Researcher: The target is a DNA base-flipping protein from Chloroflexota.

Target sequence: MNFNERVHALVKRIPPGRVISYGRVAFMLGVPRGARAVGWALHALPAKSAVPWHRVVNAHGQISPRGEEHTPALQRALLEAEGVEFGLHEVIPQSFFVNDPSELLPEITPPTSG

Starting minibinder: SNKKKKKKRILKRVLKAFKEELKILKKKLKKVKKEKDPKKKKKEKEKLLQLVEQDHFILQRVAKQMGVPPKSLEKDYKNLKKEVIAIQ

Computed backbone of the complex, before any changes:
Amino acid sequence: MNFNERVHALVKRIPPGRVISYGRVAFMLGVPRGARAVGWALHALPAKSAVPWHRVVNAHGQISPRGEEHTPALQRALLEAEGVEFGLHEVIPQSFFVNDPSELLPEITPPTSG
Amino acid sequence: SNKKKKKKRILKRVLKAFKEELKILKKKLKKVKKEKDPKKKKKEKEKLLQLVEQDHFILQRVAKQMGVPPKSLEKDYKNLKKEVIAIQ
């Protein structure tokens, strides 16, 4: 799988109500300086993707301003619908963060192209 | 109950967020319509259509997840999609 596909597969495994940083995704993929590339991989998602890009936030525990794609208000609302709470200065508490691969859902394998 | 009231507040925030997204997408529509360069206009039209389709898809999934029909927002996103497709 290429890097973008690896990002999409990992992010699919993040449980509802949990978040991960761009840098942590990159680290788990063996590319510890790849946080920006993770952002680009999520930007490349097709329009009707079920990949939960909204569960990826910055290292400060905040929603990153994205260019012209989605408002921070939408990402916040999607996370709140899953039970994520925002603290002071819009910082998501560490208790919501995935830090260890053992916390990820079982791998979701898409159907093979047929 | 307190759980039912919390769910209602979250739903209101979700709907408000999609309404704000819709307003921003409508501003982008006006901008694309004003673009003079045919190549840039086509590129920006395609980007806008992808954003509208993406937001519409997310709305449908969240509405299903929360057990609530998307009502007038569904119609608004469908109409916006038609307006974007109609750009020459």
């Amino acid at each position: 799988m290429n890097f973008n596909e690896r990002v999409h597969a990992l992010v699919k495994r993040i449980p509802p109500g949990r978040v991960i940083s761009y840098g942590r995704v990159a680290f788990m993929l063996g590319v510890p300086r790849g946080a920006r590339a993770v952002g680009w991989a999520l930007h490349a998602l097709p329009a009707k993707s079920a990949v939960p890009w909204h569960r990826v936030v910055n290292a400060h525990g905040q929603i990153s301003p994205r260019g012209e794609e989605h408002t921070p208000a939408l990402q916040r609302a999607l996370l709140e619908a899953e039970g994520v709470e925002f603290g002071l200065h819009e910082v998501i508490p560490q208790s919501f963060f995935v830090n260890d691969p053992s916390e990820l859902l079982p791998e979701i394998t898409p159907p093979t192209s047929g | 109950s307190n759980k039912k009231k919390k769910k209602k507040r979250i739903l209101k925030r979700v709907l408000k967020a999609f309404k704000e997204e819709l307003k921003i997408l409508k501003k982008k529509l006006k901008k694309v319509k004003k673009e003079k360069d045919p190549k840039k206009k086509k590129k920006e039209k395609e980007k806008l259509l992808q954003l509208v389709e993406q937001d519409h898809f997310i709305l449908q999934r969240v509405a299903k997840q929360m057990g609530v029909p998307p009502k007038s927002l569904e119609k608004d996103y469908k109409n916006l999609k038609k307006e974007v497709i109609a750009i020459q």

Modeller: All structures and effects here are computed predictions, without experimental confirmation.

Researcher: How would you categorise the predicted effect of E21D+F57I in the binder?

Modeller: Strongly affinity-reducing, with no reliable placement for the variant. Originally, E21 hydrogen-bonds to target T71 and its backbone, while F57 rests against target K48 and S49. Shorter side chains may fall short of both sites.

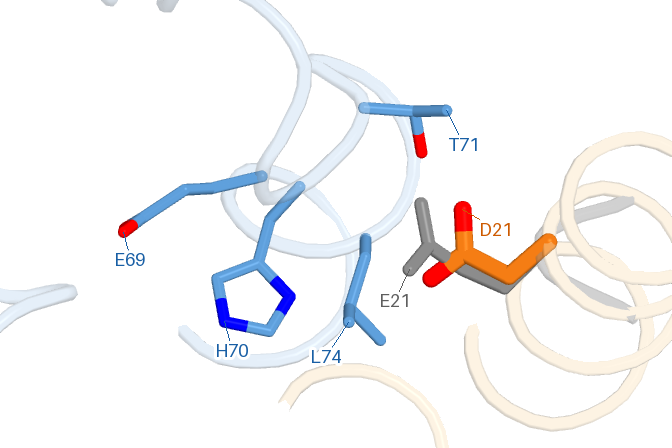
E21D, laid onto the starting pose near target H70, T71 and L74, with the old side chain gray, the new one orange and target residues blue. In every panel, a dashed line is a polar contact in that particular model; the text goes by what most predictions agree on, which may be fewer bonds.

Researcher: Predicted verdict on I10K+L51H?

Modeller: Very detrimental. I10 lies against target E80 and A81, and L51 against target E69, but their replacements only graze the surface. Binder D55 also loses its hydrogen bond to target H70. Lysine may be a poor substitute for compact hydrophobic packing.

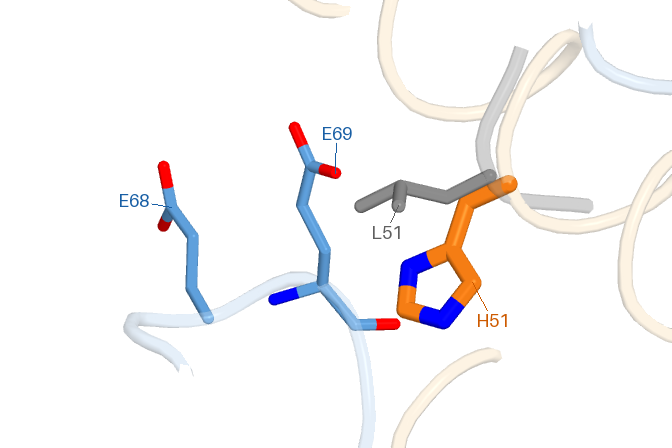
L51H beside target E68 and E69.

Researcher: Is R13Y+Q65N predicted to enhance binding?

Modeller: No, modelled binding falls sharply. Tyrosine touches target A77 and E80 but cannot keep arginine's salt bridge to E80, a plausible cost. The bridge from binder K6 to target E85 also goes. Q65 has little contact to lose.

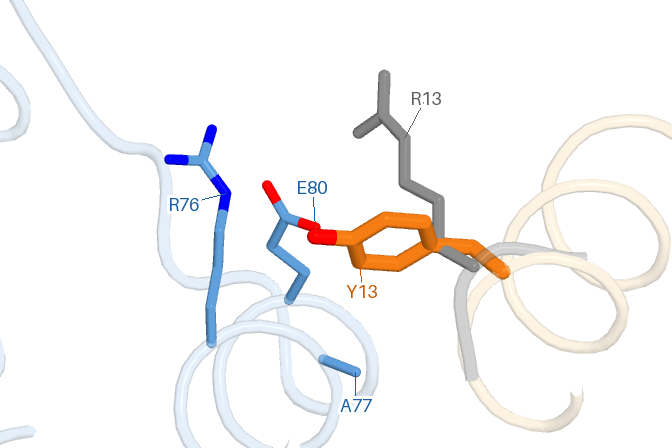
R13Y with target R76, A77 and E80.

Researcher: Which category does Q50H+L51N fall into?

Modeller: Affinity-enhancing in the prediction, so this becomes the best design so far. H50 keeps glutamine's hydrogen bond to the target L45 backbone and its contact with A47, and adds P46. N51 merely brushes target E69. A ring against proline could explain the gain, though neither substitution is isolated.

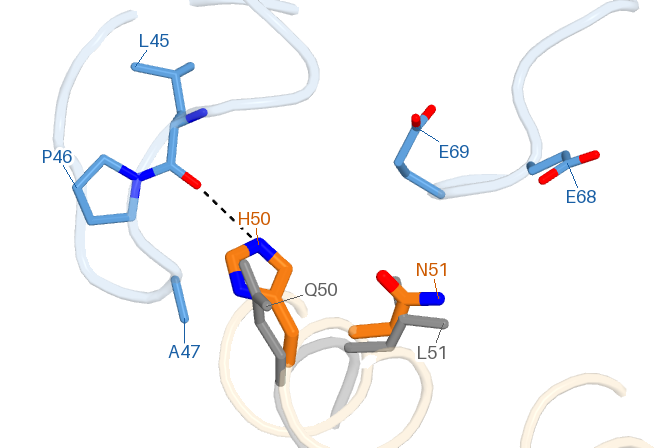
Q50H+L51N with target L45, P46, A47, E68 and E69.

Researcher: And the verdict on K7H+R13H, added to that design?

Modeller: Detrimental, as modelled. Binder position 7 has no stable contact either way. H13 touches target A77 and hydrogen-bonds to E80, but the salt bridge is gone. That apparently outweighs any relief from moving a positive charge away from target R76.

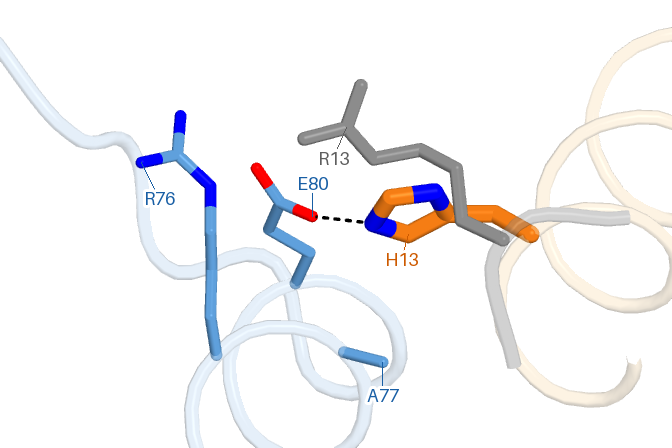
R13H near target R76, A77 and E80.

Researcher: Does Q54R+K81L improve predicted binding?

Modeller: No, it reduces it. R54 gains a salt bridge to target E69 but gives up glutamine's packing and hydrogen bond with target H70. Binder H50 loses its backbone hydrogen bond too, while position 81 stays off the interface. The new bridge seems insufficient compensation.

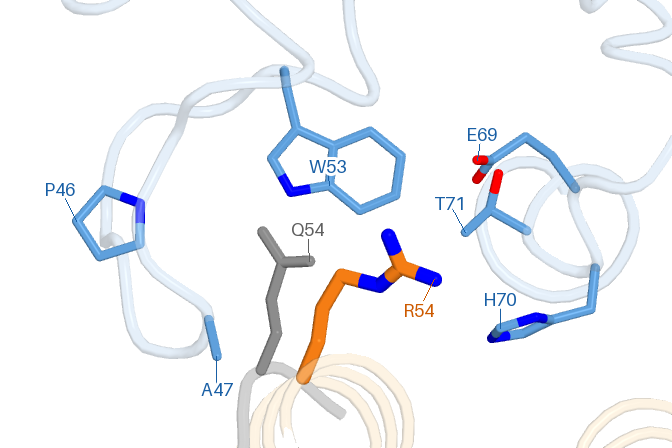
Q54R among target A47, W53, E69 and H70.

Researcher: How does I10V+Q54R classify?

Modeller: As affinity-reducing in the model. The smaller V10 still meets target E80 and A81. R54 now lies against target A47 and W53, again leaving H70, which also loses its hydrogen bond from binder D55. Reduced contact with that histidine may be the cost.

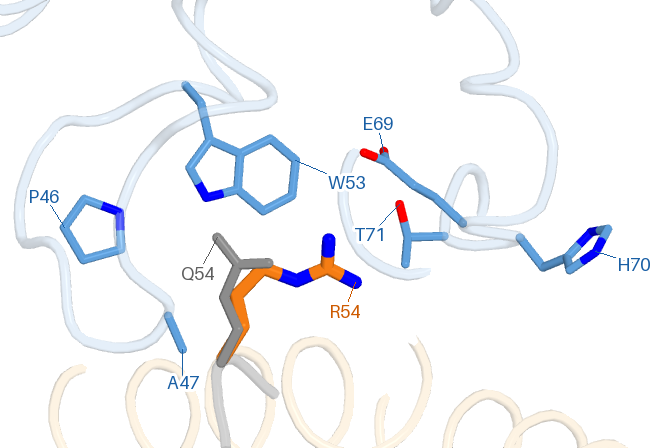
Q54R with target A47, W53 and H70.

Researcher: What is the call on E21M+N51Y?

Modeller: Highly detrimental to predicted binding. Methionine keeps contact with target H70 and L74, but cannot reproduce glutamate's hydrogen bonds to T71. Y51 reaches target E68 and H70, while binder Q54 loses H70. Extra packing seems a poor exchange for those polar bonds.

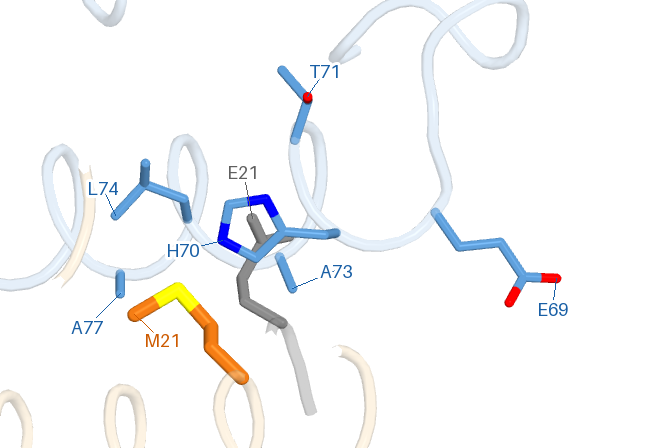
E21M near target H70, T71, A73 and L74.

Researcher: Should we expect tighter binding from E21K+Q54V?

Modeller: No, it is predicted to be much weaker. K21 retains only target L74, and V54 only target A47. Their predecessors' hydrogen bonds to T71 and H70 vanish, probably because lysine cannot accept one and valine has no polar group.

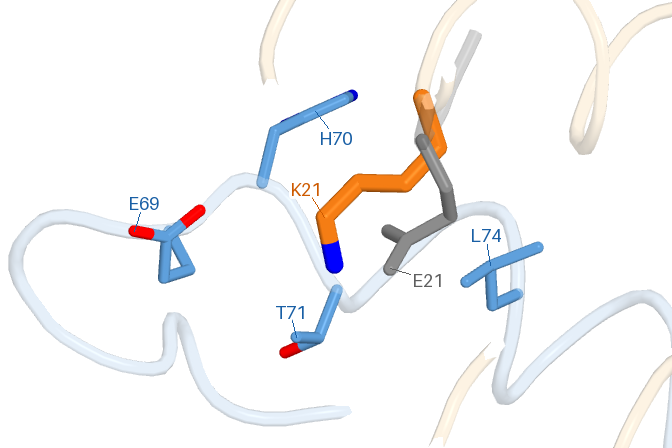
E21K beside target H70, T71 and L74.

Researcher: Where would you place K47Y+H50M?

Modeller: Among the predicted affinity-reducing rounds. Y47 gains a hydrogen bond and packing with target E69, where lysine has no stable contact. But M50 keeps only target A47, losing P46 and the L45 backbone bond. This suggests position 50 needs a hydrogen-bonding side chain.

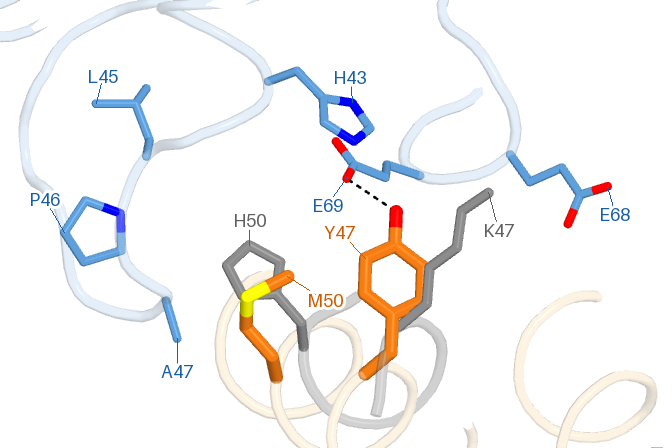
K47Y+H50M with target L45, P46, A47 and E69.

Researcher: Your verdict on E21P+Q54Y?

Modeller: Predicted to be severely detrimental, with a binding arrangement too uncertain to read contacts from. Proline removes the carboxylate that holds target T71 and may distort the binder's first helix. Tyrosine might also crowd glutamine's spot by target H70.

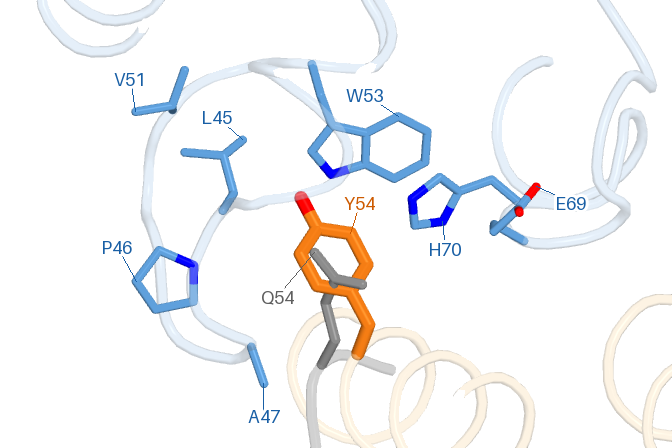
Q54Y near target A47, W53 and H70.

Researcher: Does the model show stronger binding for F57Q+I58V?

Modeller: No, far weaker. Q57 keeps target K48 but loses S49, and V58 keeps target L78 but loses W53. Both substitutions remove hydrophobic surface from the binder's second helix, probably leaving this patch less well covered.

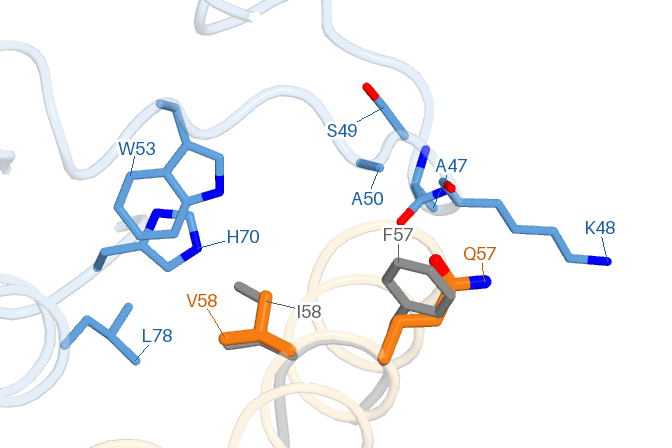
F57Q+I58V with target K48, S49, W53 and L78.

Researcher: Which category fits N51K+I58F?

Modeller: Strongly affinity-reducing, by prediction. K51 gains a hydrogen bond to the target E68 backbone and contact with E69, while F58 still meets target W53 and L78. Those contacts don't explain the drop. Binder R13 and A17 lose packing, so the extra bulk may shift the first helix.

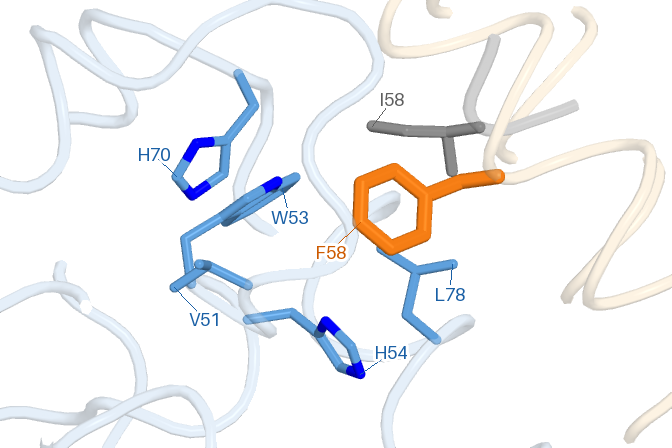
I58F near target W53 and L78.

Researcher: Verdict on I24W+Q54R?

Modeller: Beneficial in the model, making this the best design so far. I24 only skims target T71, whereas tryptophan spreads across the target loop from E68 to T71. R54 leaves target H70, keeps A47, adds W53 and hydrogen-bonds to the E69 backbone. Since Q54R loses with its earlier partners, W24 plausibly makes the difference, perhaps by covering the vacated H70.

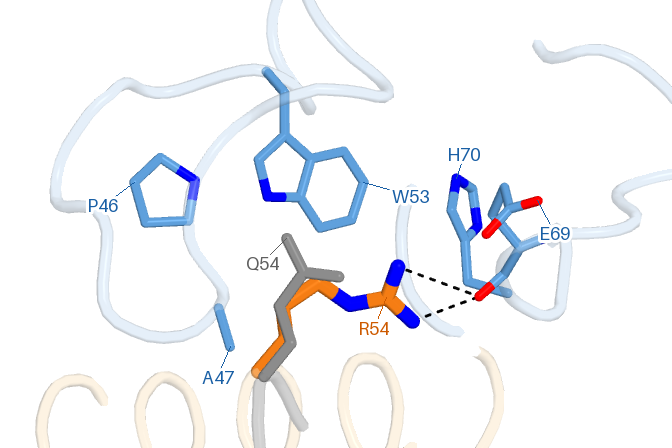
Q54R alongside target A47, W53, E69 and H70.

Researcher: From there, does E21N+V62W enhance predicted binding?

Modeller: No, it reduces it greatly. Asparagine keeps the hydrogen bond to the target T71 backbone, but loses the other bond to T71 and the contact with H70. Binder position 62 remains marginal. Glutamate's reach and charge may both matter.

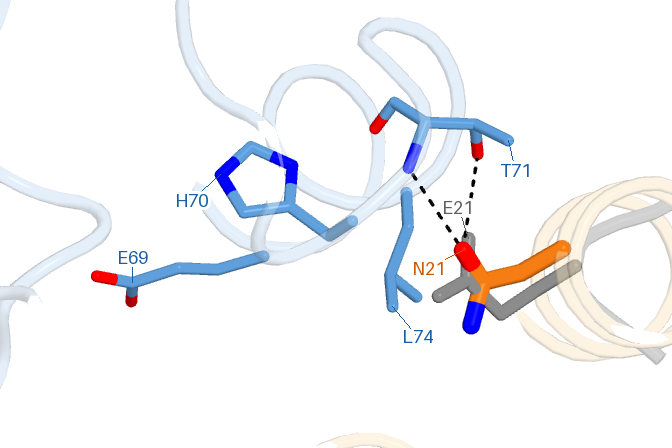
E21N with target H70, T71 and L74.

Researcher: How would you class R54H+R61A?

Modeller: Affinity-reducing, as computed. H54 regains target H70 but loses W53 and the E69 backbone bond, possibly because it is shorter than arginine. A61 gives up contact with target A50. This round alone cannot separate the two.

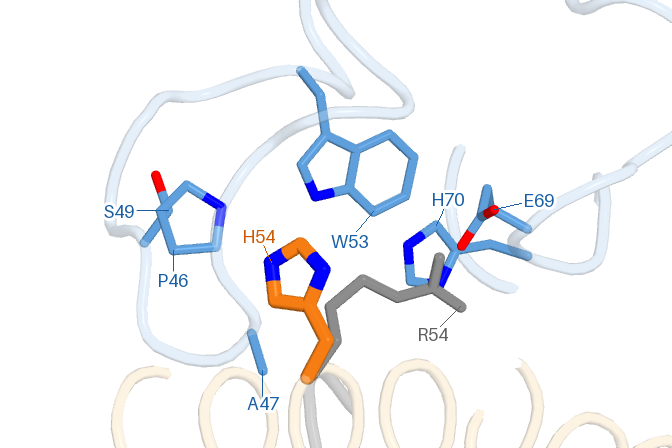
R54H among target A47, W53, E69 and H70.

Researcher: And the verdict on R61A+P70L?

Modeller: About neutral in the prediction, so the best design so far stays. A61 again loses target A50, and binder position 70, in a loop, makes no stable contact either way. R61 therefore looks dispensable, which points to R54H as the previous round's likelier cost.

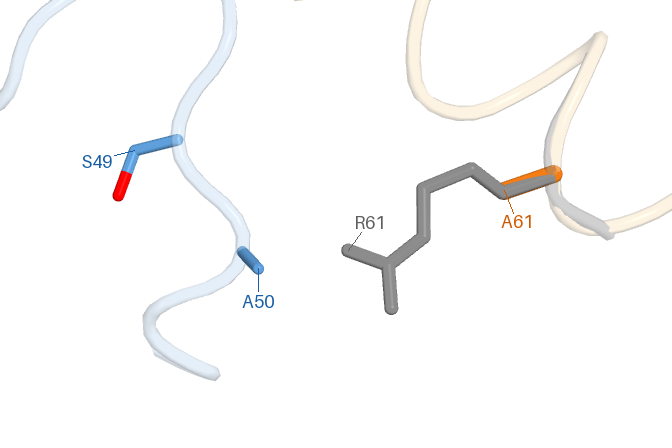
R61A near target S49 and A50.

Researcher: Which design is best overall?

Modeller: The one carrying I24W+Q50H+L51N+Q54R. It is predicted to bind far better than the start, with a confidently modelled interface.

Final sequence: SNKKKKKKRILKRVLKAFKEELKWLKKKLKKVKKEKDPKKKKKEKEKLLHNVERDHFILQRVAKQMGVPPKSLEKDYKNLKKEVIAIQ

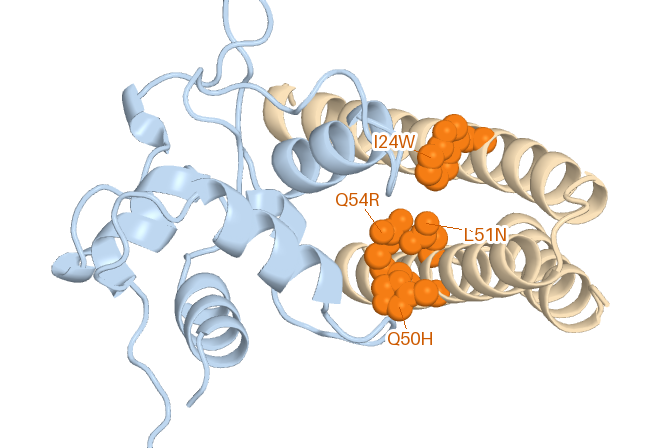
The final complex, with the target pale blue, the binder pale orange and side chains that differ from the start as orange spheres.

Researcher: What does this target want from a binder?

Modeller: On the binder's first helix, the predictions favor glutamate at 21 to hydrogen-bond with target T71, a broad aromatic at 24 over the target's E68 to T71 loop, and arginine at 13 to pair with target E80. Isoleucine at 10 suits target A81.

On the second helix, they favor histidine at 50 against the target L45 backbone and P46, together with asparagine at 51. Arginine at 54 is favored in the company of W24. Phenylalanine at 57 covers target K48 and S49, and isoleucine at 58 fits against target W53 and L78.

They argue against replacing E21, removing the charge at 13, losing the hydrogen bond at 50, shrinking 57 or resizing 58. Because substitutions come in pairs, each preference is an inference, and an added contact does not guarantee better predicted binding.